Reshaping a minibinder against an N-acetyltransferase

Our target is an N-acetyltransferase: MTDDFAPVTATTASTPPEGHTEVRHDETVRRYTLWLDGQPAGLADYVLSPTTVRFTHTEIDPKFRRRGLAGVLIEHALTDVCTNTRLRVIPQCPYVATWIDDHAEYQELLSRGL

Our starting binder has 75 residues: SLREILRLFRLQLRSRLEMYMYWFRNFLERRARRRAGGGEEEEEEDDDMSPEEYLEWIRKQLISFLRNFIRNYLQ

Predicted starting complex, target first:
């Protein structure tokens, strides 16, 4: 499935037109939360094992759909896993699975340690 | 342990419910302004949703959360 959100077309991937986005990682809740202009706009929950991080659910406030926000959230979360852990990603969430299918640079996360 | 799993469940459920309540309240407030203001243009992606449809969407997300939690932590 392609991303239903309207992608930002530009040479920079970090400047969506819909305001200031920030992704915060709450390790206690095991969640990445997307904030738009200081308001909670979405989430990605995960489950940890010693060798994997399983992304189980991704949601965006229906008000903000089709603005590419799921992509912003997922890109941040996967980059964090790639950079700061050795964990293998299990994309149980369809948003994450589709996003990885569309972005080859993250596909190696699916086979780490195998 | 079961105690740690139940604590995580309560944390995840509480924070999720707080977020949905915040989103739904904002949705209702926008809807009330449109009805009171008459004819004001609304540009949000959820403009076509009724309150009943919004609550059904929330219910589906909660069921999915519960199902996933049971599958991943209580199996």
């Amino acid at each position: 499935m392609t991303d239903d959100f309207a992608p930002v077309t530009a040479t920079t991937a970090s400047t969506p037109p819909e305001g200031h986005t920030e992704v915060r990682h709450d390790e206690t809740v095991r969640r990445y939360t997307l904030w738009l202009d200081g308001q909670p706009a979405g989430l990605a929950d995960y489950v940890l094992s010693p060798t994997t991080v399983r992304f189980t659910h991704t949601e965006i406030d229906p008000k903000f759909r089709r603005r590419g926000l799921a992509g912003v959230l997922i890109e941040h979360a996967l980059t964090d896993v790639c950079t700061n852990t050795r964990l293998r990603v299990i994309p149980q969430c369809p948003y994450v699975a589709t996003w990885i299918d569309d972005h080859a640079e993250y596909q190696e996360l699916l086979s780490r340690g195998l | 342990s079961l105690r740690e799993i139940l604590r995580l469940f309560r944390l995840q459920l509480r924070s999720r419910l707080e977020m949905y309540m915040y989103w739904f309240r904002n949705f209702l407030e926008r809807r009330a302004r449109r009805r009171a203001g008459g004819g004001e243009e609304e540009e949000e992606e959820d403009d076509d949703m009724s309150p009943e449809e919004y609550l059904e969407w929330i219910r589906k997300q909660l069921i999915s959360f519960l199902r996933n939690f049971i599958r991943n932590y209580l199996q």

The site on the target is a stretch of beta sheet and its neighboring loops, including a basic run from Lys63 to Arg67. The binder meets it with two helices joined by an acidic loop. Every structure and outcome here is a computational estimate, and none has been measured. Each candidate carries substitutions in the binder and is compared with the parent, the best design so far.

We begin with Glu44Asp/Gln61Leu, and relative to the parent, predicted binding deteriorates. In the binder's loop, the shorter Asp44 still touches target Lys63 but loses the salt bridge to target Arg67. In the second helix, Leu61 stays against target Glu59 but cannot make glutamine's hydrogen bond to target His57. Either change could be responsible, and we keep the starting design.

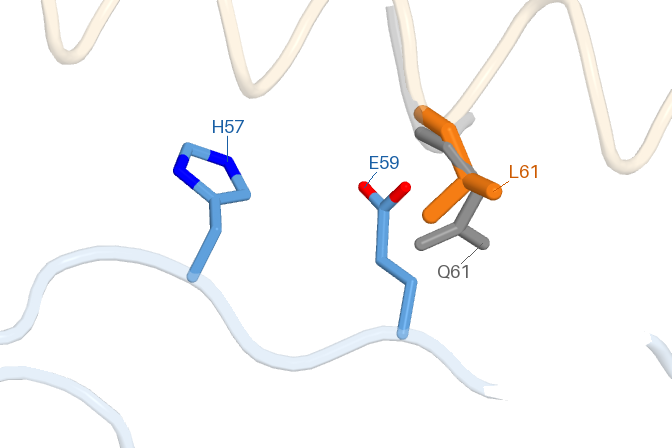
Gln61Leu beside target His57 and Glu59, with the old side chain gray, the new one orange and the target's residues blue. These views use one predicted model apiece and draw its polar contacts as dashes; the text counts only contacts that most of the models share.

For Gln12Leu/Tyr54Phe, modelled binding is far weaker than the parent's. In the first helix, Gln12 hydrogen-bonds to the backbone of target Val29, while in the second, Tyr54 rests on target Pro62. Both substitutions remove polar groups, but the candidate has no reliable placement, so we cannot see which matters.

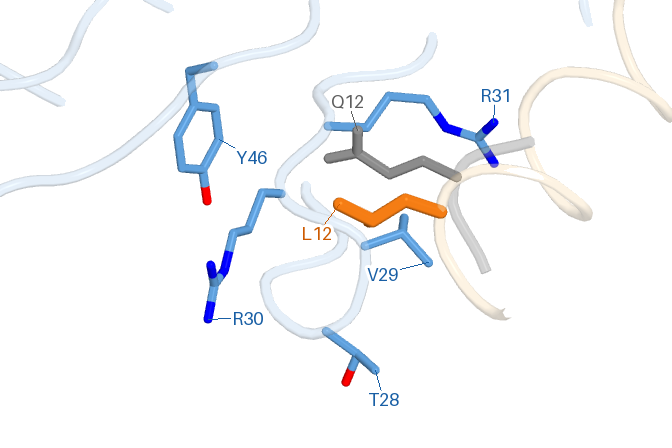
Gln12Leu with target Thr28, Val29, Arg30, Arg31 and Tyr46.

Against the target, Met19Phe/Glu45Asp makes for a better binder in the prediction. In the first helix, Phe19 keeps methionine's contacts with target Pro40 and Leu43 and reaches target Thr33, as a broad ring might on a sheet. In the loop, Asp45 keeps the backbone hydrogen bond to target Lys63, adds hydrogen bonds with target Arg65 and Arg66, and moves its salt bridge from target Arg66 to Arg67. We cannot divide the credit, and both substitutions go into the new parent.

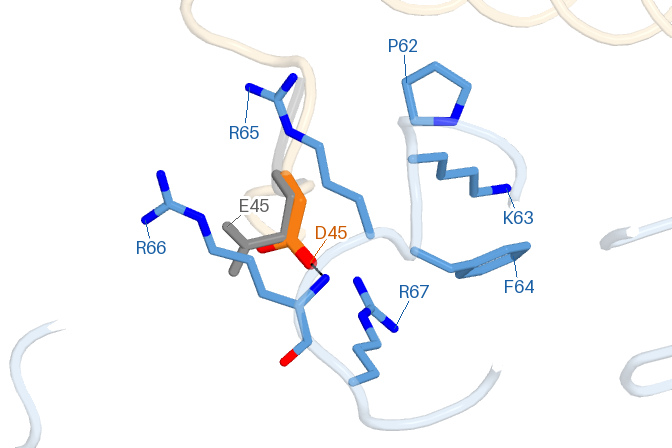
Glu45Asp with the target loop from Pro62 to Arg67.

The way I see it, Leu8Lys/Asp45Lys is a large loss for predicted binding. The parent's Leu8, in the first helix, lies against target Arg30, and its Asp45 faces the basic loop. Both lysines would bring positive charge toward arginines, so repulsion is plausible, although no dependable pose emerges to show it.

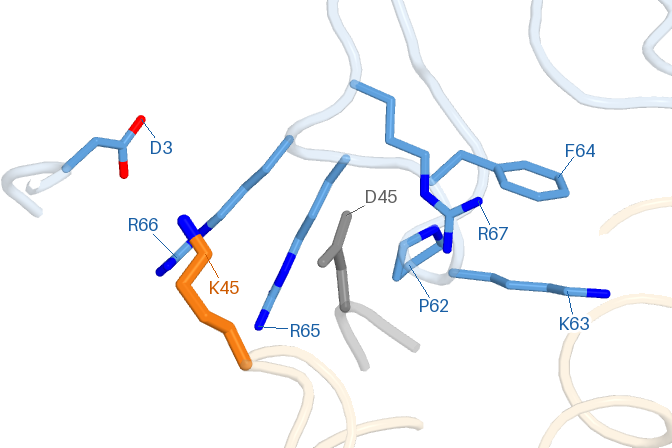
Asp45Lys, laid onto the parent's pose, with target Pro62 through Arg67.

Next is Asp46Trp/Arg71Ser, and predicted binding falls sharply. The binder's Asp46 sits on target Pro62 and Lys63, close to the like charge of target Asp61. Tryptophan removes that charge but trades target Lys63 for Arg65, and binder residues 44 and 45 lose contacts too, suggesting that the bulk unsettles the loop. Ser71, in the second helix, gives up only a glancing contact with target Gln92.

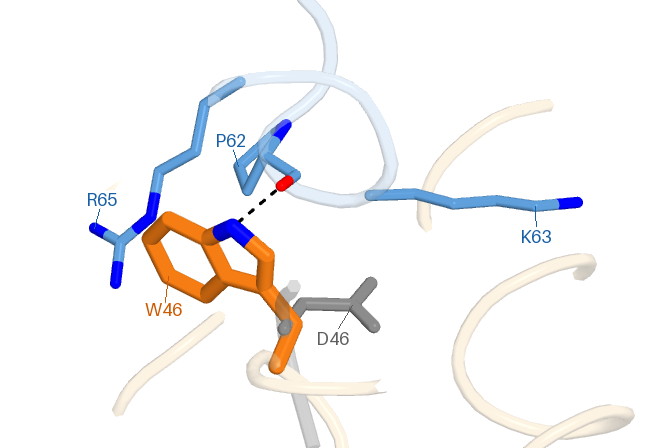
Asp46Trp with target Pro62, Lys63 and Arg65.

With Leu8Met/Tyr54Gln, computed binding is much weaker than the parent's. Methionine puts a flexible chain where leucine meets target Arg30, and glutamine removes the ring from target Pro62. Aromatic rings often pack well against proline, but without a credible pose the cause stays open.

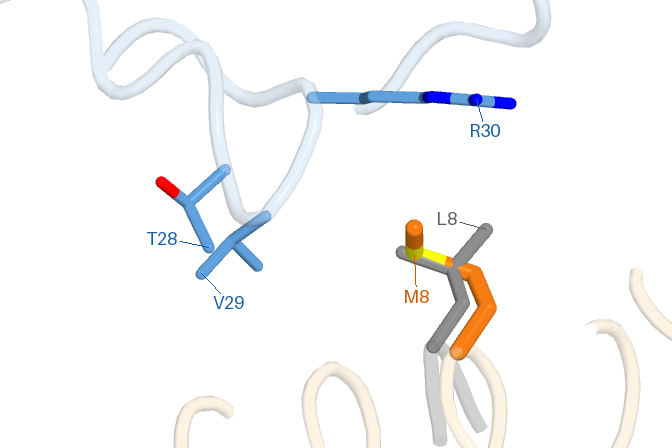
Leu8Met near target Thr28, Val29 and Arg30.

Ser15Trp/Tyr73Ile makes for a worse predicted binder. In the first helix, Trp15 exchanges serine's hydrogen bond to target Arg31 for packing against target Val29. Near the binder's end, Ile73 loses tyrosine's hydrogen bond to target Arg30 and its contact with target Val47. The binder's Gln12 finds new backbone partners, apparently not enough to compensate.

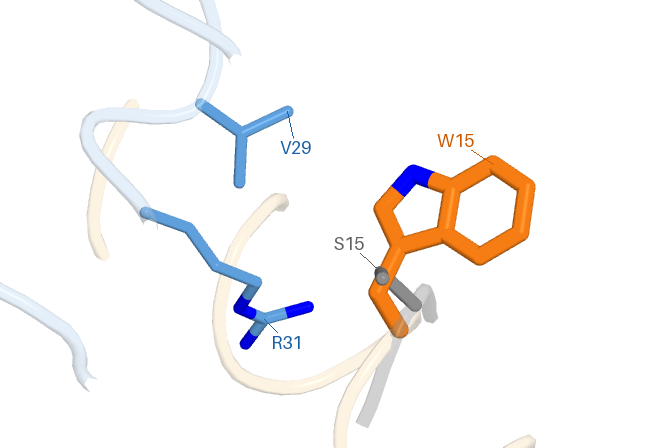
Ser15Trp with target Val29 and Arg31.

As I read the prediction, Gln12Thr/Asp45Gln is a heavy loss for binding. Threonine may be too short to reach the backbone of target Val29, and glutamine offers no charge to target Arg67. These are guesses from the parent's structure, since the candidate cannot be placed with confidence.

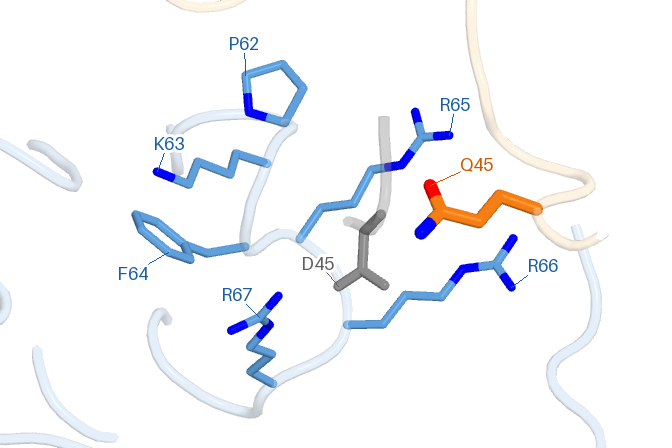
Asp45Gln, laid onto the parent's pose, with target Pro62 through Arg67.

Now take Asp46Tyr/Asn72Glu, where predicted binding deteriorates steeply. In the second helix, Glu72 keeps the contact with target Val47, turns a hydrogen bond with target Arg54 into a salt bridge, and reaches target Thr56 and Gln92. Tyr46, however, leaves target Pro62 and only grazes Lys63, while its neighbors in the binder's loop lose contacts as they did with tryptophan. I suspect the loop, though Glu72 is never tried alone.

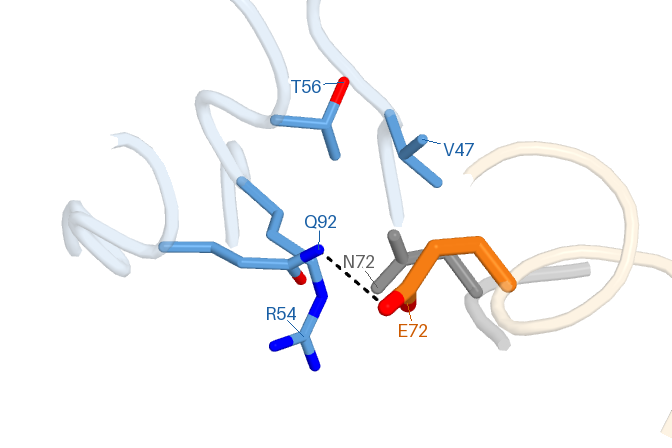
Asn72Glu with target Val47, Arg54, Thr56 and Gln92.

For Glu43Lys/Asp45Pro, modelled binding is on par with the parent's. The binder's Glu43 only brushes target Arg67, so Lys43 has little to lose. Pro45 gives up aspartate's hydrogen bonds and salt bridge, and instead packs against target Lys63 and Arg65. Perhaps its rigidity compensates; in any case, a negative charge here appears dispensable. The parent stays.

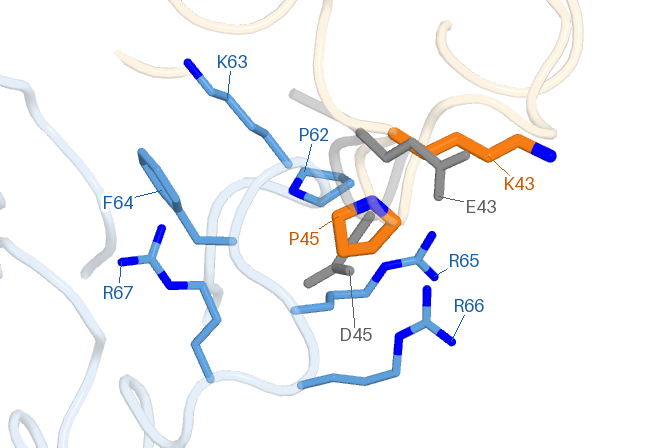
Asp45Pro and Glu43Lys with target Pro62 through Arg67.

Against the target, Leu8Gly/Asp46Leu is predicted to make a far worse binder. Gly8 has no side chain to lay against target Arg30, and glycine tends to weaken helices. Leu46 leaves target Pro62 and Lys63 for a faint contact with Arg66, and binder residues 44 and 45 again lose contacts. Larger, uncharged side chains seem to suit position 46 poorly, though each has come with another substitution.

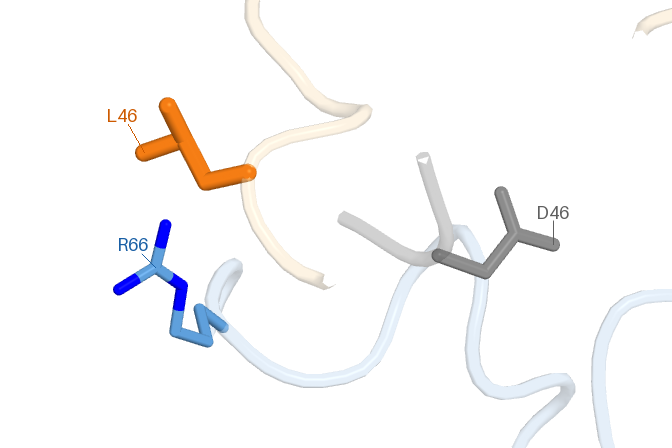
Asp46Leu near target Arg66, with the old binder laid onto the new pose.

To my eye, Trp23Asn/Glu44Gly is a gain for predicted binding. In the first helix, Asn23 gives up tryptophan's packing on target Ala41, Gly42 and Ile60, keeps the hydrogen bonds to target Asp61 and the backbone of Pro40, and adds one to target Gln39. The binder's Phe19 leaves target Thr33 and now covers Ala41 and Gly42, while its Arg16 meets target Leu43, so the smaller residue may let the helix settle. Gly44 loses the salt bridge to target Arg67, which suggests that bridge is not essential. Both substitutions pass together into the new parent.

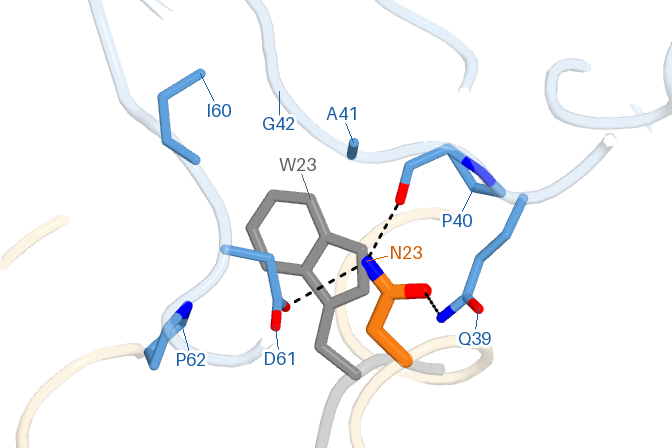
Trp23Asn with target Gln39 through Gly42 and Ile60 through Pro62.

We come to Glu18Thr/Tyr20His, and predicted binding persists about unchanged. Both lie in the first helix, where position 18 makes no lasting contact with either side chain. His20 keeps tyrosine's hydrogen bond to target Glu59 but not its packing, so the polar contact may be enough. We keep the parent.

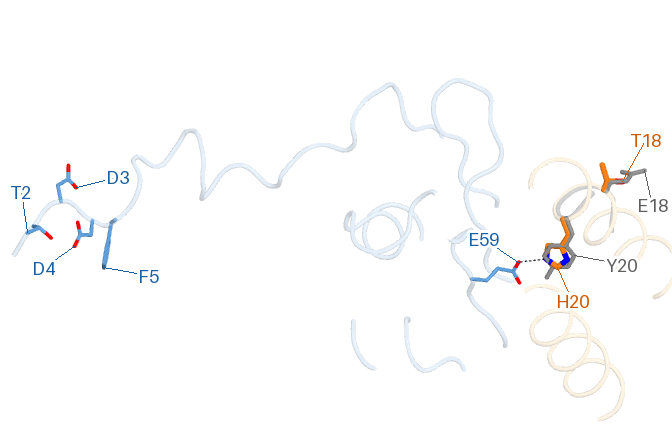
Tyr20His and Glu18Thr with target Glu59 and Thr2 through Phe5.

In the case of Tyr54Glu/Tyr73Glu, computed binding is weaker than the parent's. Tyr54 hydrogen-bonds to target Asp61 and rests on Pro62; Glu54 does neither, gaining a salt bridge to target Lys63 but putting its charge near target Asp61. Glu73 loses the hydrogen bond to target Arg30 and scarcely reaches target Val47. The pose shifts, suggesting that one or both tyrosines help position the binder.

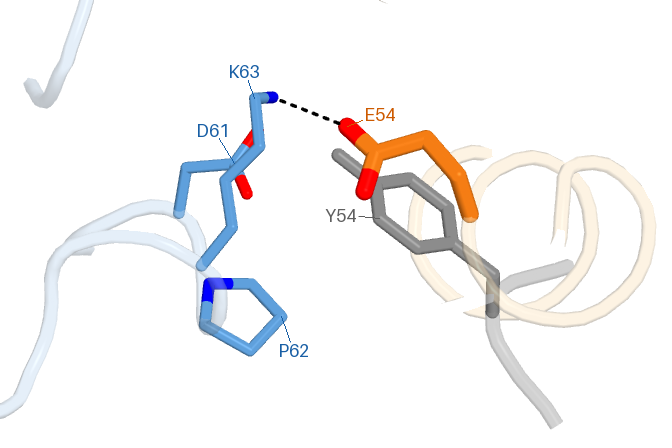
Tyr54Glu with target Asp61, Pro62 and Lys63.

Arg30Asn/Glu42Asp makes for a worse binder in the model. The binder's Arg30, in the first helix, lies along target Lys63 despite their like charges, and the loop's Glu42 forms a salt bridge with that same lysine. Asn30 hardly reaches it, Asp42 lets go, and the binder's Asp45 loses its backbone hydrogen bond there. Side-chain reach seems to count for more than relieving the repulsion.

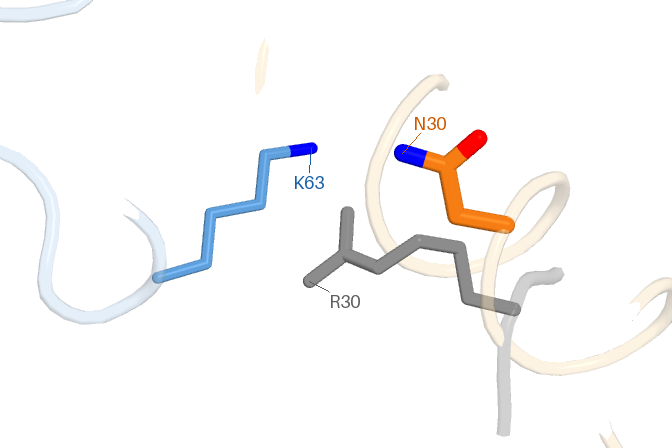
Arg30Asn beside target Lys63.

The way I see it, Phe19Gln/Asp45Ala is a major loss for predicted binding. Glutamine removes the ring covering target Pro40 through Leu43, and alanine removes the salt bridge, which in this parent goes to target Arg66. No trustworthy pose results. Since proline was tolerated at position 45, I lean toward the lost ring as the cause, but alanine also lacks proline's rigidity.

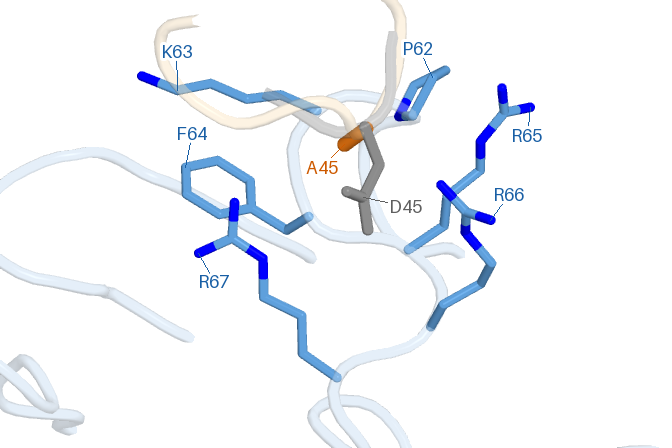
Asp45Ala, laid onto the parent's pose, with target Pro62 through Arg67.

The best design overall therefore carries Met19Phe/Trp23Asn/Glu44Gly/Glu45Asp. It has a confidently modelled interface and is predicted to bind far better than the starting design: SLREILRLFRLQLRSRLEFYMYNFRNFLERRARRRAGGGEEEEGDDDDMSPEEYLEWIRKQLISFLRNFIRNYLQ

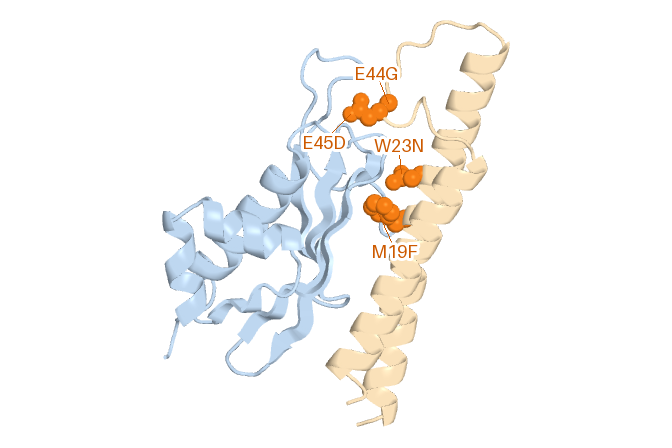
The whole final complex, with the target pale blue, the binder pale orange and the side chains that differ from the start as orange spheres.

So what does this target want? Remembering that every substitution came in a pair, the predictions favor a first helix with an aromatic ring at 19 over target Pro40 to Leu43, next to a small polar residue at 23 that hydrogen-bonds to target Gln39, Pro40 and Asp61. They favor keeping the binder's Leu8, Gln12 and Ser15 against target Val29 to Arg31, with tyrosine or histidine at 20 facing target Glu59. The binder's Arg16, never varied, pairs with target Asp45 and Glu59.

Along the target's basic loop, they favor the binder's long Arg30 and Glu42 reaching target Lys63, aspartate or proline at 45, and aspartate at 46, while 44 can be glycine. In the second helix, they favor Tyr54 on target Pro62, Gln61 hydrogen-bonded to target His57, and Tyr73 between target Arg30 and Val47.

The predictions argue against large hydrophobic residues at binder position 46, against lysine, glutamine or alanine at 45, and against trading those hydrogen-bonding helix residues for hydrophobic ones. They also suggest caution about removing a like-charge pair or adding a salt bridge when doing so gives up the packing around it.